# Substitutions in a nanobody designed against a VOC domain protein

The target is a VOC domain-containing protein from Bacilli: MKTPIVNRMNTIFVHVADLEKSAGWYCKLLGQKVTEPVENPVYNVKMNGATGLTLDAGPYGERERPQAGLYPLFNLHTEDIQEAYSWMESEDFAVDPEITRFDDFSFFNVKDPDGHIIMICTG

The starting binder is a 116-residue nanobody (VHH): QLQLVESGGGLVQAGGSMRLSCAASGSISTLVMGWHRQAPGKQRELVAAINDEVTEYDDSVKGRFTISRDNTKNTVYLQMNSLKVEDTAVYYCARIIHFRNRTDYWGQGTQVTVSS

Predicted structure:
């Protein structure tokens, strides 16, 4: 069945309570400098792939408390899961207590400032 | 690997209450934990899940069951009130992983039998 929708994800939007805090958190995670100024309502995190990541604090920048879900929102890739885990633990990211390992991939989760779950994985 | 051991099941009359416990071999503070159940002849189904203070329940148990956890004891609980015969099942504690069709981590299960 064909549709007029292209099979490509343009942007992931993450609802955040504090745009400046979250911009700092995501930029630290991804090894980039925060682009100033950080002004409501959105901050576009620089991504190297085709899918963008936008932090959205809402139209006034006064957020209603976001509802963090029970499951990962999205994942980010690493070539070395142990190196990623050790670094994130040393930087006090809120990571899982251990890496989850399967034959063909490994992962652990991390919580962002609003409690959103982000998966770090191989494969 | 994380080990999970369920306890607290047994026989209870309809309308009664029961509390299930799930002891984990390590920290669960950052994990999504849940309870599943499997009635005879049925597929295992998610009953309740918890991550931090966020909880989710199957519609059939909302208002009657409460999931909670004590991170200092690495323990997850399921408080079951107003029990019905339809709640009869083996209850499994799980770490929930919904990625690339991998199965959740499971305990061995504890039988709950609700008599009329």
């Amino acid at each position: 069945m064909k549709t007029p929708i292209v099979n490509r994800m343009n942007t992931i939007f993450v609802h955040v309570a504090d745009l400046e805090k979250s911009a700092g958190w995501y930029c630290k995670l991804l090894g980039q400098k925060v682009t100033e100024p950080v002004e409501n309502p959105v901050y576009n995190v620089k991504m190297n792939g085709a899918t963008g990541l936008t932090l959205d604090a809402g139209p006034y920048g006064e957020r209603e408390r976001p509802q963090a879900g029970l499951y990962p929102l999205f994942n980010l890739h690493t070539e070395d899961i142990q190196e990623a885990y050790s670094w994130m633990e040393s930087e006090d990211f809120a990571v899982d207590p251990e890496i989850t390992r399967f034959d063909d991939f490994s992962f652990f989760n991390v919580k962002d400032p609003d409690g959103h779950i982000i998966m770090i994985c191989t494969g | 690997q994380l080990q999970l051991v369920e306890s607290g099941g047994g026989l209870v009359q309809a309308g009664g209450s029961m509390r299930l416990s799930c002891a984990a071999s390590g920290s669960i503070s950052t994990l999504v934990m849940g309870w599943h159940r499997q009635a005879p002849g049925k597929q295992r189904e998610l009953v309740a899940a918890i991550n931090d203070e966020v909880t989710e329940y199957d519609d059939s148990v909302k208002g009657r069951f409460t999931i909670s956890r004590d991170n200092t004891k690495n323990t997850v609980y399921l408080q079951m009130n107003s029990l019905k015969v339809e709640d009869t099942a083996v209850y499994y504690c799980a770490r929930i992983i919904h990625f690339r069709n991998r199965t959740d981590y499971w305990g061995q299960g504890t039988q709950v039998t609700v008599s009329s």

The site spans strands and loops of the target. The strands contribute Phe102, Phe105, Phe107, Ile117 and Met119 alongside the polar Thr100, Asn109 and Lys111, and the loops include Ala68 to Tyr71, Ala94 to Pro97, and Asp104. Numbering is sequential along each chain and follows no antibody scheme.

All structures and binding effects here are computed, and experiments might show otherwise. Each variant is made from, and compared with, the best design so far, called the template. At first this is the starting nanobody, which cannot be placed reliably on the target.

1. Asp52Leu replaces an acidic side chain in the binder's CDR2 with a hydrophobic one; what the aspartate touches is unknown. When binding is assessed, the variant is predicted to bind less strongly than the template. Its placement is also uncertain, so no contact explains the loss, and Asp52 stays.

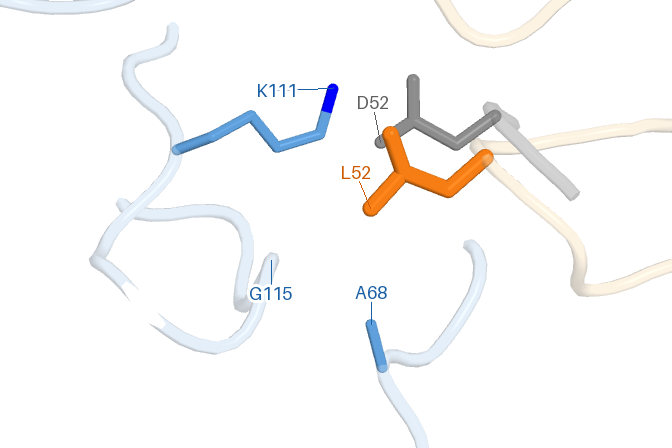
Asp52Leu near target Ala68, Lys111 and Gly115, with the old side chain gray, the new one orange and the target's residues blue. Each close-up shows one of several predicted models, with close polar atoms joined by dashes; the text goes by what most predictions agree on, which may be fewer bonds.

2. Ala49Ser/Asn51Leu adds a hydroxyl at one CDR2 position and removes an amide at another, neither with known partners. The variant's affinity is estimated to be lower than the template's. There is still no dependable structure of the complex, and the effects of the substitutions cannot be separated. Both are dropped.

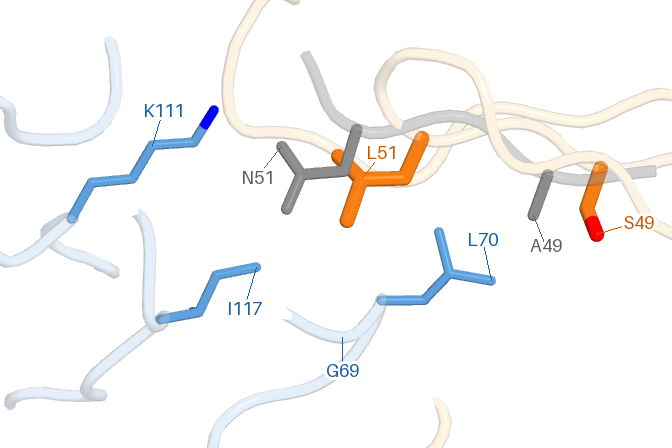
Ala49Ser/Asn51Leu with target Gly69, Leu70, Lys111 and Ile117.

3. Ser27Lys puts a long, positive side chain into CDR1, in place of a serine whose contacts are undefined. Predicted affinity stays about level with the template's. The binding mode remains unresolved, and with no evident benefit from the charge, Ser27 is retained.

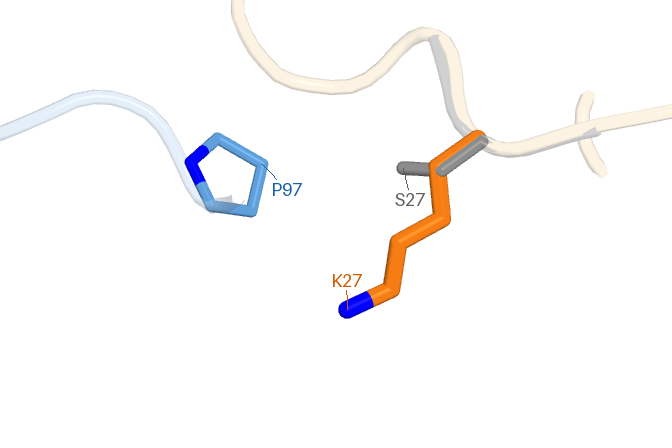
Ser27Lys near target Pro97, with the old binder laid onto the new pose.

4. Ala49Ile gives CDR2 a bulky, branched residue where the alanine has no established contacts. In the modelled comparison, the variant binds less strongly than the template. Position 49 may have little room, though the complex is too uncertain to show this. The alanine stays.

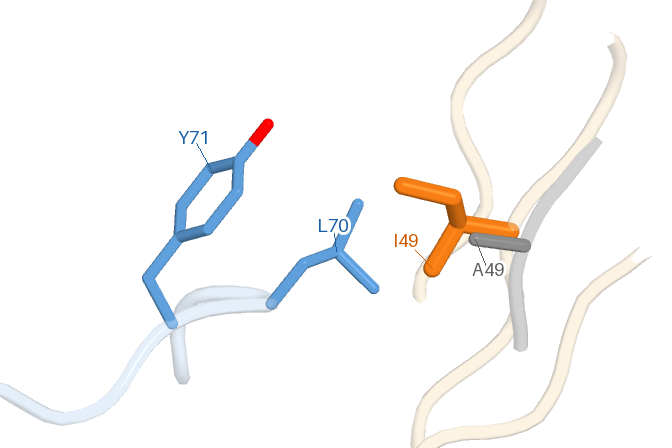
Ala49Ile beside target Leu70 and Tyr71.

5. Asp52Glu keeps the charge of the still unplaced aspartate and extends it by a methylene. Estimated affinity is lower than the template's, and again no clear orientation emerges. Since leucine also loses here, aspartate's short reach and charge may both matter, and it is kept.

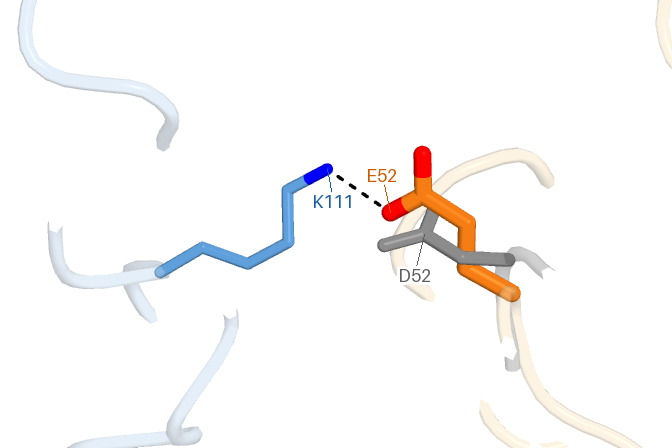
Asp52Glu with target Lys111.

6. His98Asn exchanges a CDR3 imidazole, its partners unknown, for a smaller amide. Computed affinity stays roughly level, and the nanobody still has no settled position. The ring seems dispensable, but the substitution offers no gain and is not carried forward.

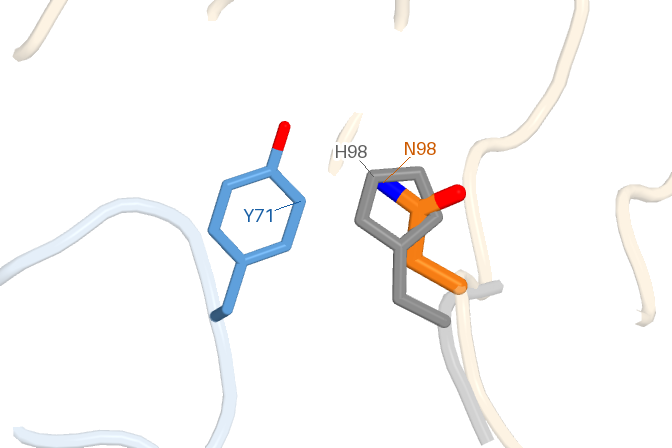
His98Asn next to target Tyr71.

7. Ser29Arg replaces a short CDR1 residue of undetermined contacts with a long, basic one. The variant is predicted to bind more strongly than the template. The complex now has a credible geometry, in which Arg29 hydrogen-bonds to the backbone of target Val95 and lies against Pro97. Arginine's reach and donor groups probably anchor CDR1 to this loop. This variant becomes the template.

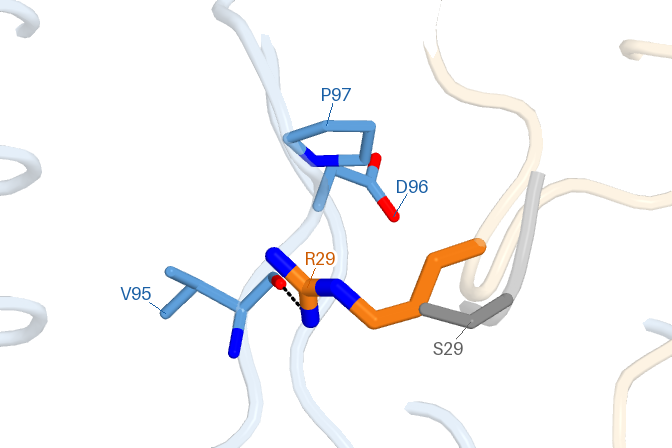
Ser29Arg with target Val95, Asp96 and Pro97.

8. Val32Thr swaps a methyl for a hydroxyl in a CDR1 residue that rests on target Leu70. Affinity is estimated to be higher than the template's. Thr32 keeps that packing, also touches Tyr71, and hydrogen-bonds to the Leu70 backbone. Elsewhere, binder Asn51 leaves Leu70 for a hydrogen bond to target Lys111, and binder Phe99 comes off target Phe107. The likely advantage is that threonine satisfies a backbone polar group while preserving valine's shape. Thr32 joins Arg29 in the template.

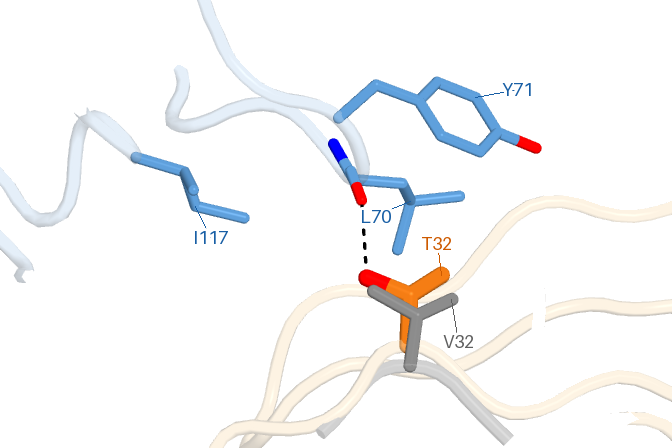
Val32Thr with target Leu70, Tyr71 and Ile117.

9. Val54Ala trims a CDR2 side chain that sits against target Ala68 and Leu70. Predicted affinity falls relative to the template. Ala54 reaches only Leu70. Binder Asn51 gives up target Lys111 for a hydrogen bond to the Gly69 backbone and contact with Leu70, while binder Glu53 gains a salt bridge to target Arg65. These gains apparently do not repay what is lost, and Val54 stays.

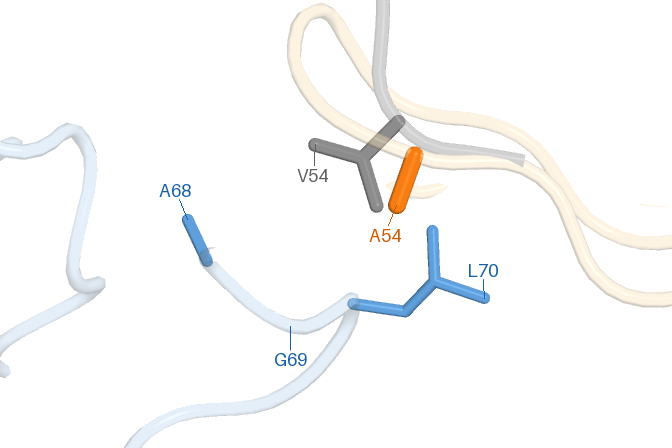
Val54Ala beside target Ala68, Gly69 and Leu70.

10. Thr32Pro replaces the threonine that bonds to the target's Leu70 backbone and contacts Leu70 and Tyr71. As modelled, the variant binds less strongly than the template. Pro32 retains only Tyr71. Binder Asn51 takes over the Leu70 contacts, but Arg29 loses its bond to target Val95. Proline cannot donate a hydrogen bond and restricts the backbone, so it may disturb CDR1 more widely. Thr32 is kept.

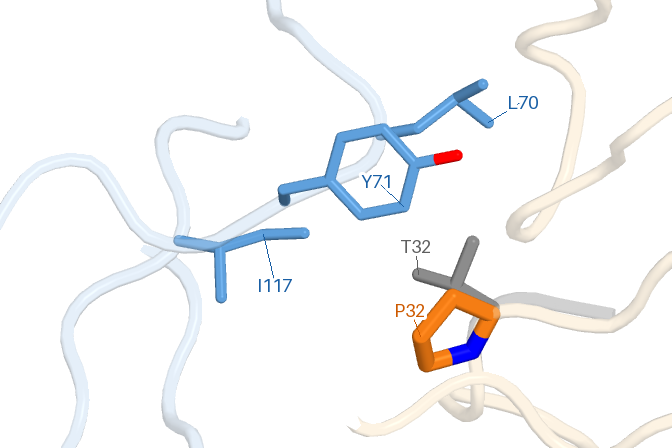
Thr32Pro with target Leu70, Tyr71 and Ile117.

11. Ala49Tyr puts an aromatic ring where the alanine only grazes target Leu70 and Tyr71. The variant's estimated affinity is lower than the template's. Tyr49 does pack against both residues, so the contacts do not explain the result. Together with Ala49Ile, it suggests that bulk here carries a cost, perhaps within the nanobody itself. Ala49 remains.

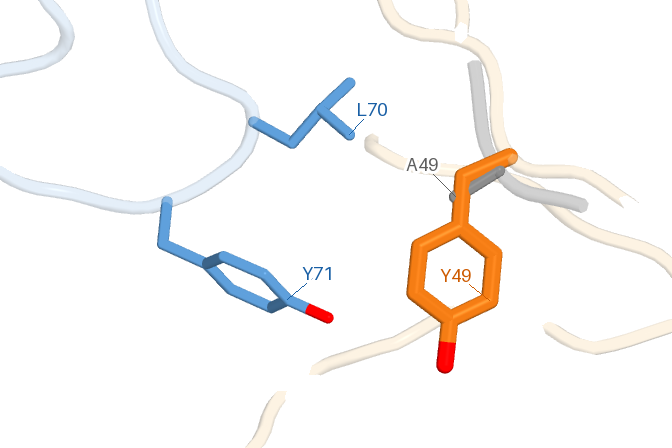
Ala49Tyr beside target Leu70 and Tyr71.

12. Arg29Ile substitutes a branched hydrocarbon for the arginine that engages the target's Val95 backbone and Pro97 ring. Computed affinity falls. Ile29 makes no hydrogen bond and only brushes Pro97. Like the original serine, it is probably too short to do arginine's job, and the template is unchanged.

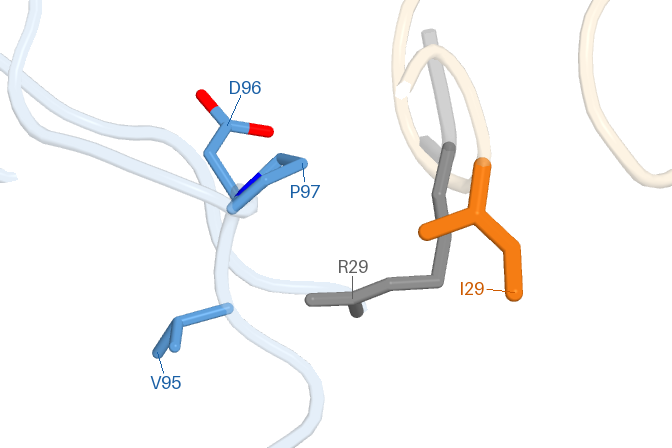
Arg29Ile with target Val95, Asp96 and Pro97.

13. Val54Met places a longer, flexible side chain where valine meets target Ala68 and Leu70. The variant is expected to bind less strongly than the template. Met54 lies on Gly69 and Leu70, leaving Ala68, and binder Asn51 and Glu53 change partners just as they do with Val54Ala. With smaller and larger residues both losing, valine's compact shape seems to suit this loop, and it stays.

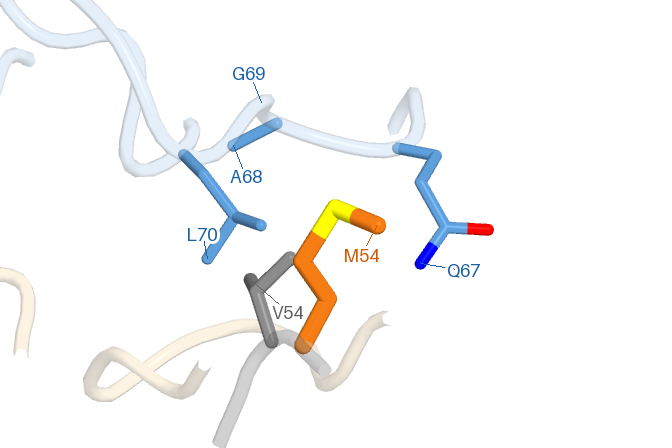
Val54Met with target Gln67, Ala68, Gly69 and Leu70.

14. Thr30Asn/His98Val alters a CDR1 threonine that hydrogen-bonds to target Asp96 and a CDR3 histidine that leans on target Tyr71. Affinity is estimated to be higher than the template's. Asn30 bonds to and packs against both Asp96 and Lys111, Val98 keeps the Tyr71 contact, and binder Arg95 gains a salt bridge to Asp96. An amide can donate to a carboxylate while accepting from a lysine, which is a plausible explanation, but neither substitution is tested alone. Both enter the template.

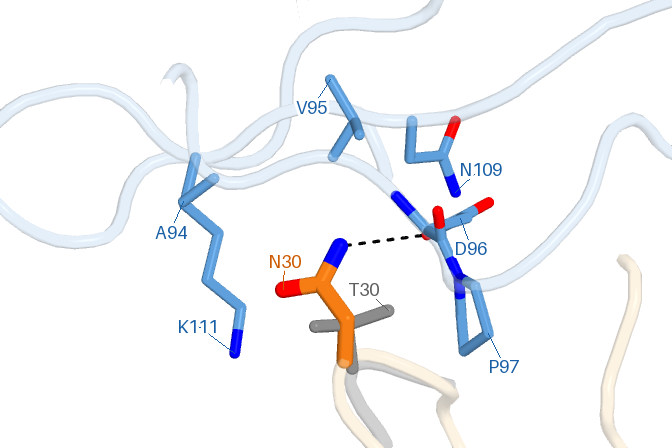
Thr30Asn with target Ala94 to Pro97, Asn109 and Lys111.

15. Asn51Arg lengthens and charges the CDR2 residue that hydrogen-bonds to target Lys111. Predicted affinity falls relative to the template. Arg51 bonds to the backbones of target Gly69 and Gly115 and touches Ile117, but brings its positive charge close to Lys111. Binder Asn30 also loses its packing against Asp96 and Lys111, as does Leu31 against Asp96. Repulsion and a loosened CDR1 probably outweigh the new bonds, so Asn51 is retained.

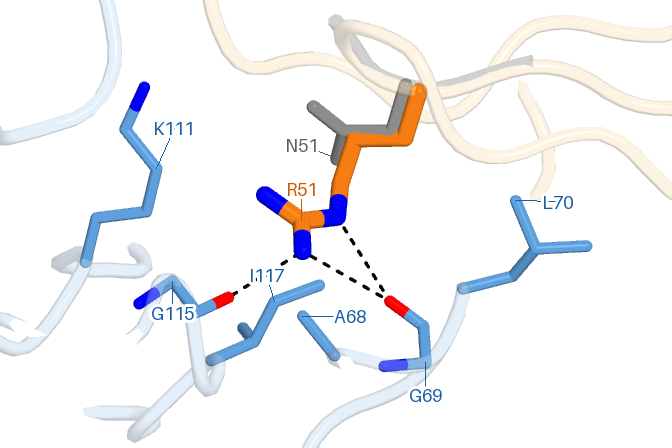
Asn51Arg with target Ala68 to Leu70, Lys111, Gly115 and Ile117.

16. Arg29Ser/Asn30Ser shortens neighbouring CDR1 residues, the first contacting target Val95 and Pro97, the second Asp96 and Lys111. The variant is predicted to bind far less strongly than the template. Ser29 hardly reaches Pro97, and Ser30 keeps only a hydrogen bond to Asp96. Variant 7 suggests that removing the arginine accounts for some of the loss, while the share due to position 30 is unknown. Neither serine is adopted.

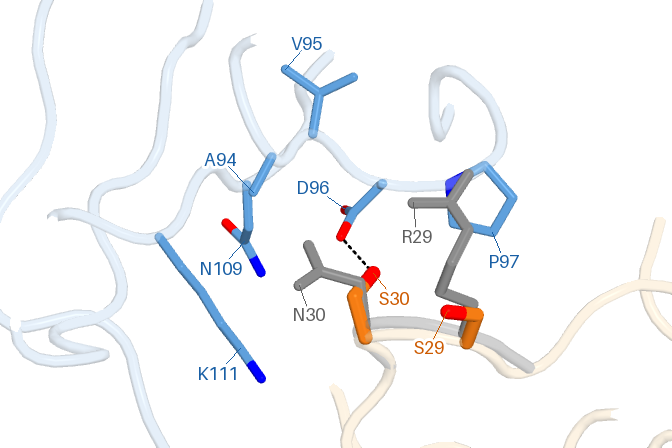
Arg29Ser/Asn30Ser with target Ala94 to Pro97, Asn109 and Lys111.

17. Glu56Leu/Arg95Thr removes opposite charges from the binder. Glu56 in CDR2 rests against target Leu70, while Arg95 in CDR3 forms a salt bridge with target Asp96 and a hydrogen bond to Thr100. Estimated affinity is far lower than the template's, and the nanobody can no longer be positioned with confidence. Losing the arginine's polar contacts is a likely cause, although Glu56Leu may contribute as well. Both are discarded.

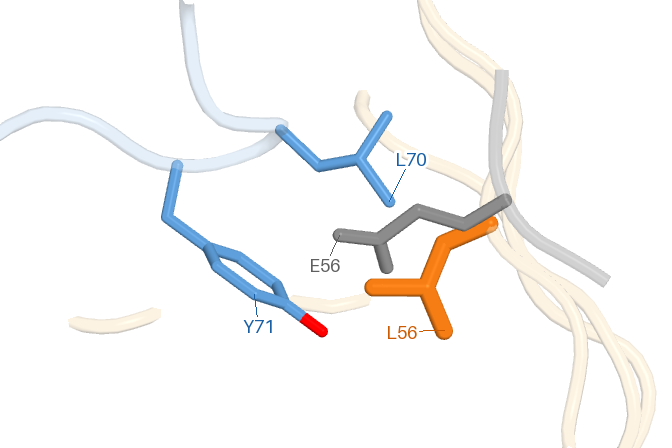
Glu56Leu beside target Leu70 and Tyr71.

The best design overall is variant 14, which carries Ser29Arg/Thr30Asn/Val32Thr/His98Val relative to the start: QLQLVESGGGLVQAGGSMRLSCAASGSIRNLTMGWHRQAPGKQRELVAAINDEVTEYDDSVKGRFTISRDNTKNTVYLQMNSLKVEDTAVYYCARIIVFRNRTDYWGQGTQVTVSS

It is predicted to bind far better than the starting nanobody, and its interface is modelled with confidence.

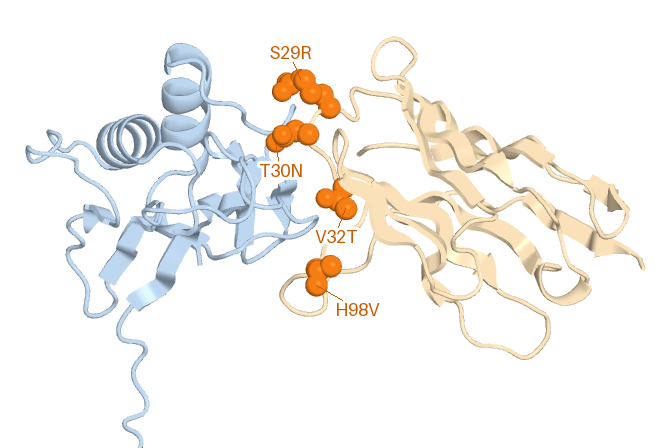
The whole final complex, with the target pale blue, the binder pale orange and the side chains that differ from the start as orange spheres.

Against this target, the predictions favor a CDR1 with well-placed polar groups. That means a long donor at 29, arginine, to reach the target's Val95 backbone, and a small hydroxyl-bearing residue at 32, threonine, for the Leu70 backbone. An amide at 30 fits between target Asp96 and Lys111, though its benefit is seen only together with Val98.

In CDR2 they favor modest size and compatible charge: alanine at 49, a compact valine at 54 against target Ala68 to Leu70, and a neutral Asn51 with an acidic Asp52 facing target Lys111. In the final model Asp52 forms a salt bridge with that lysine. In CDR3, Arg95 and Arg102 pair with target Asp96 and Asp104, while Ile97, Val98, Phe99 and Arg100 cover target Phe107, Tyr71, Met119 and Phe105. Most of these CDR3 roles rest on the modelled structure alone.

The predictions argue against bulk at 49, proline at 32, a positive charge at 51, and leucine or glutamate at 52. They also disfavor resizing Val54 or shortening Arg29, and the largest predicted losses come from paired substitutions that strip contacts from the target's Val95 to Pro97 loop. Added contacts are not enough in themselves: Tyr49 and Arg51 both touch more of the target, yet both lower the predicted affinity.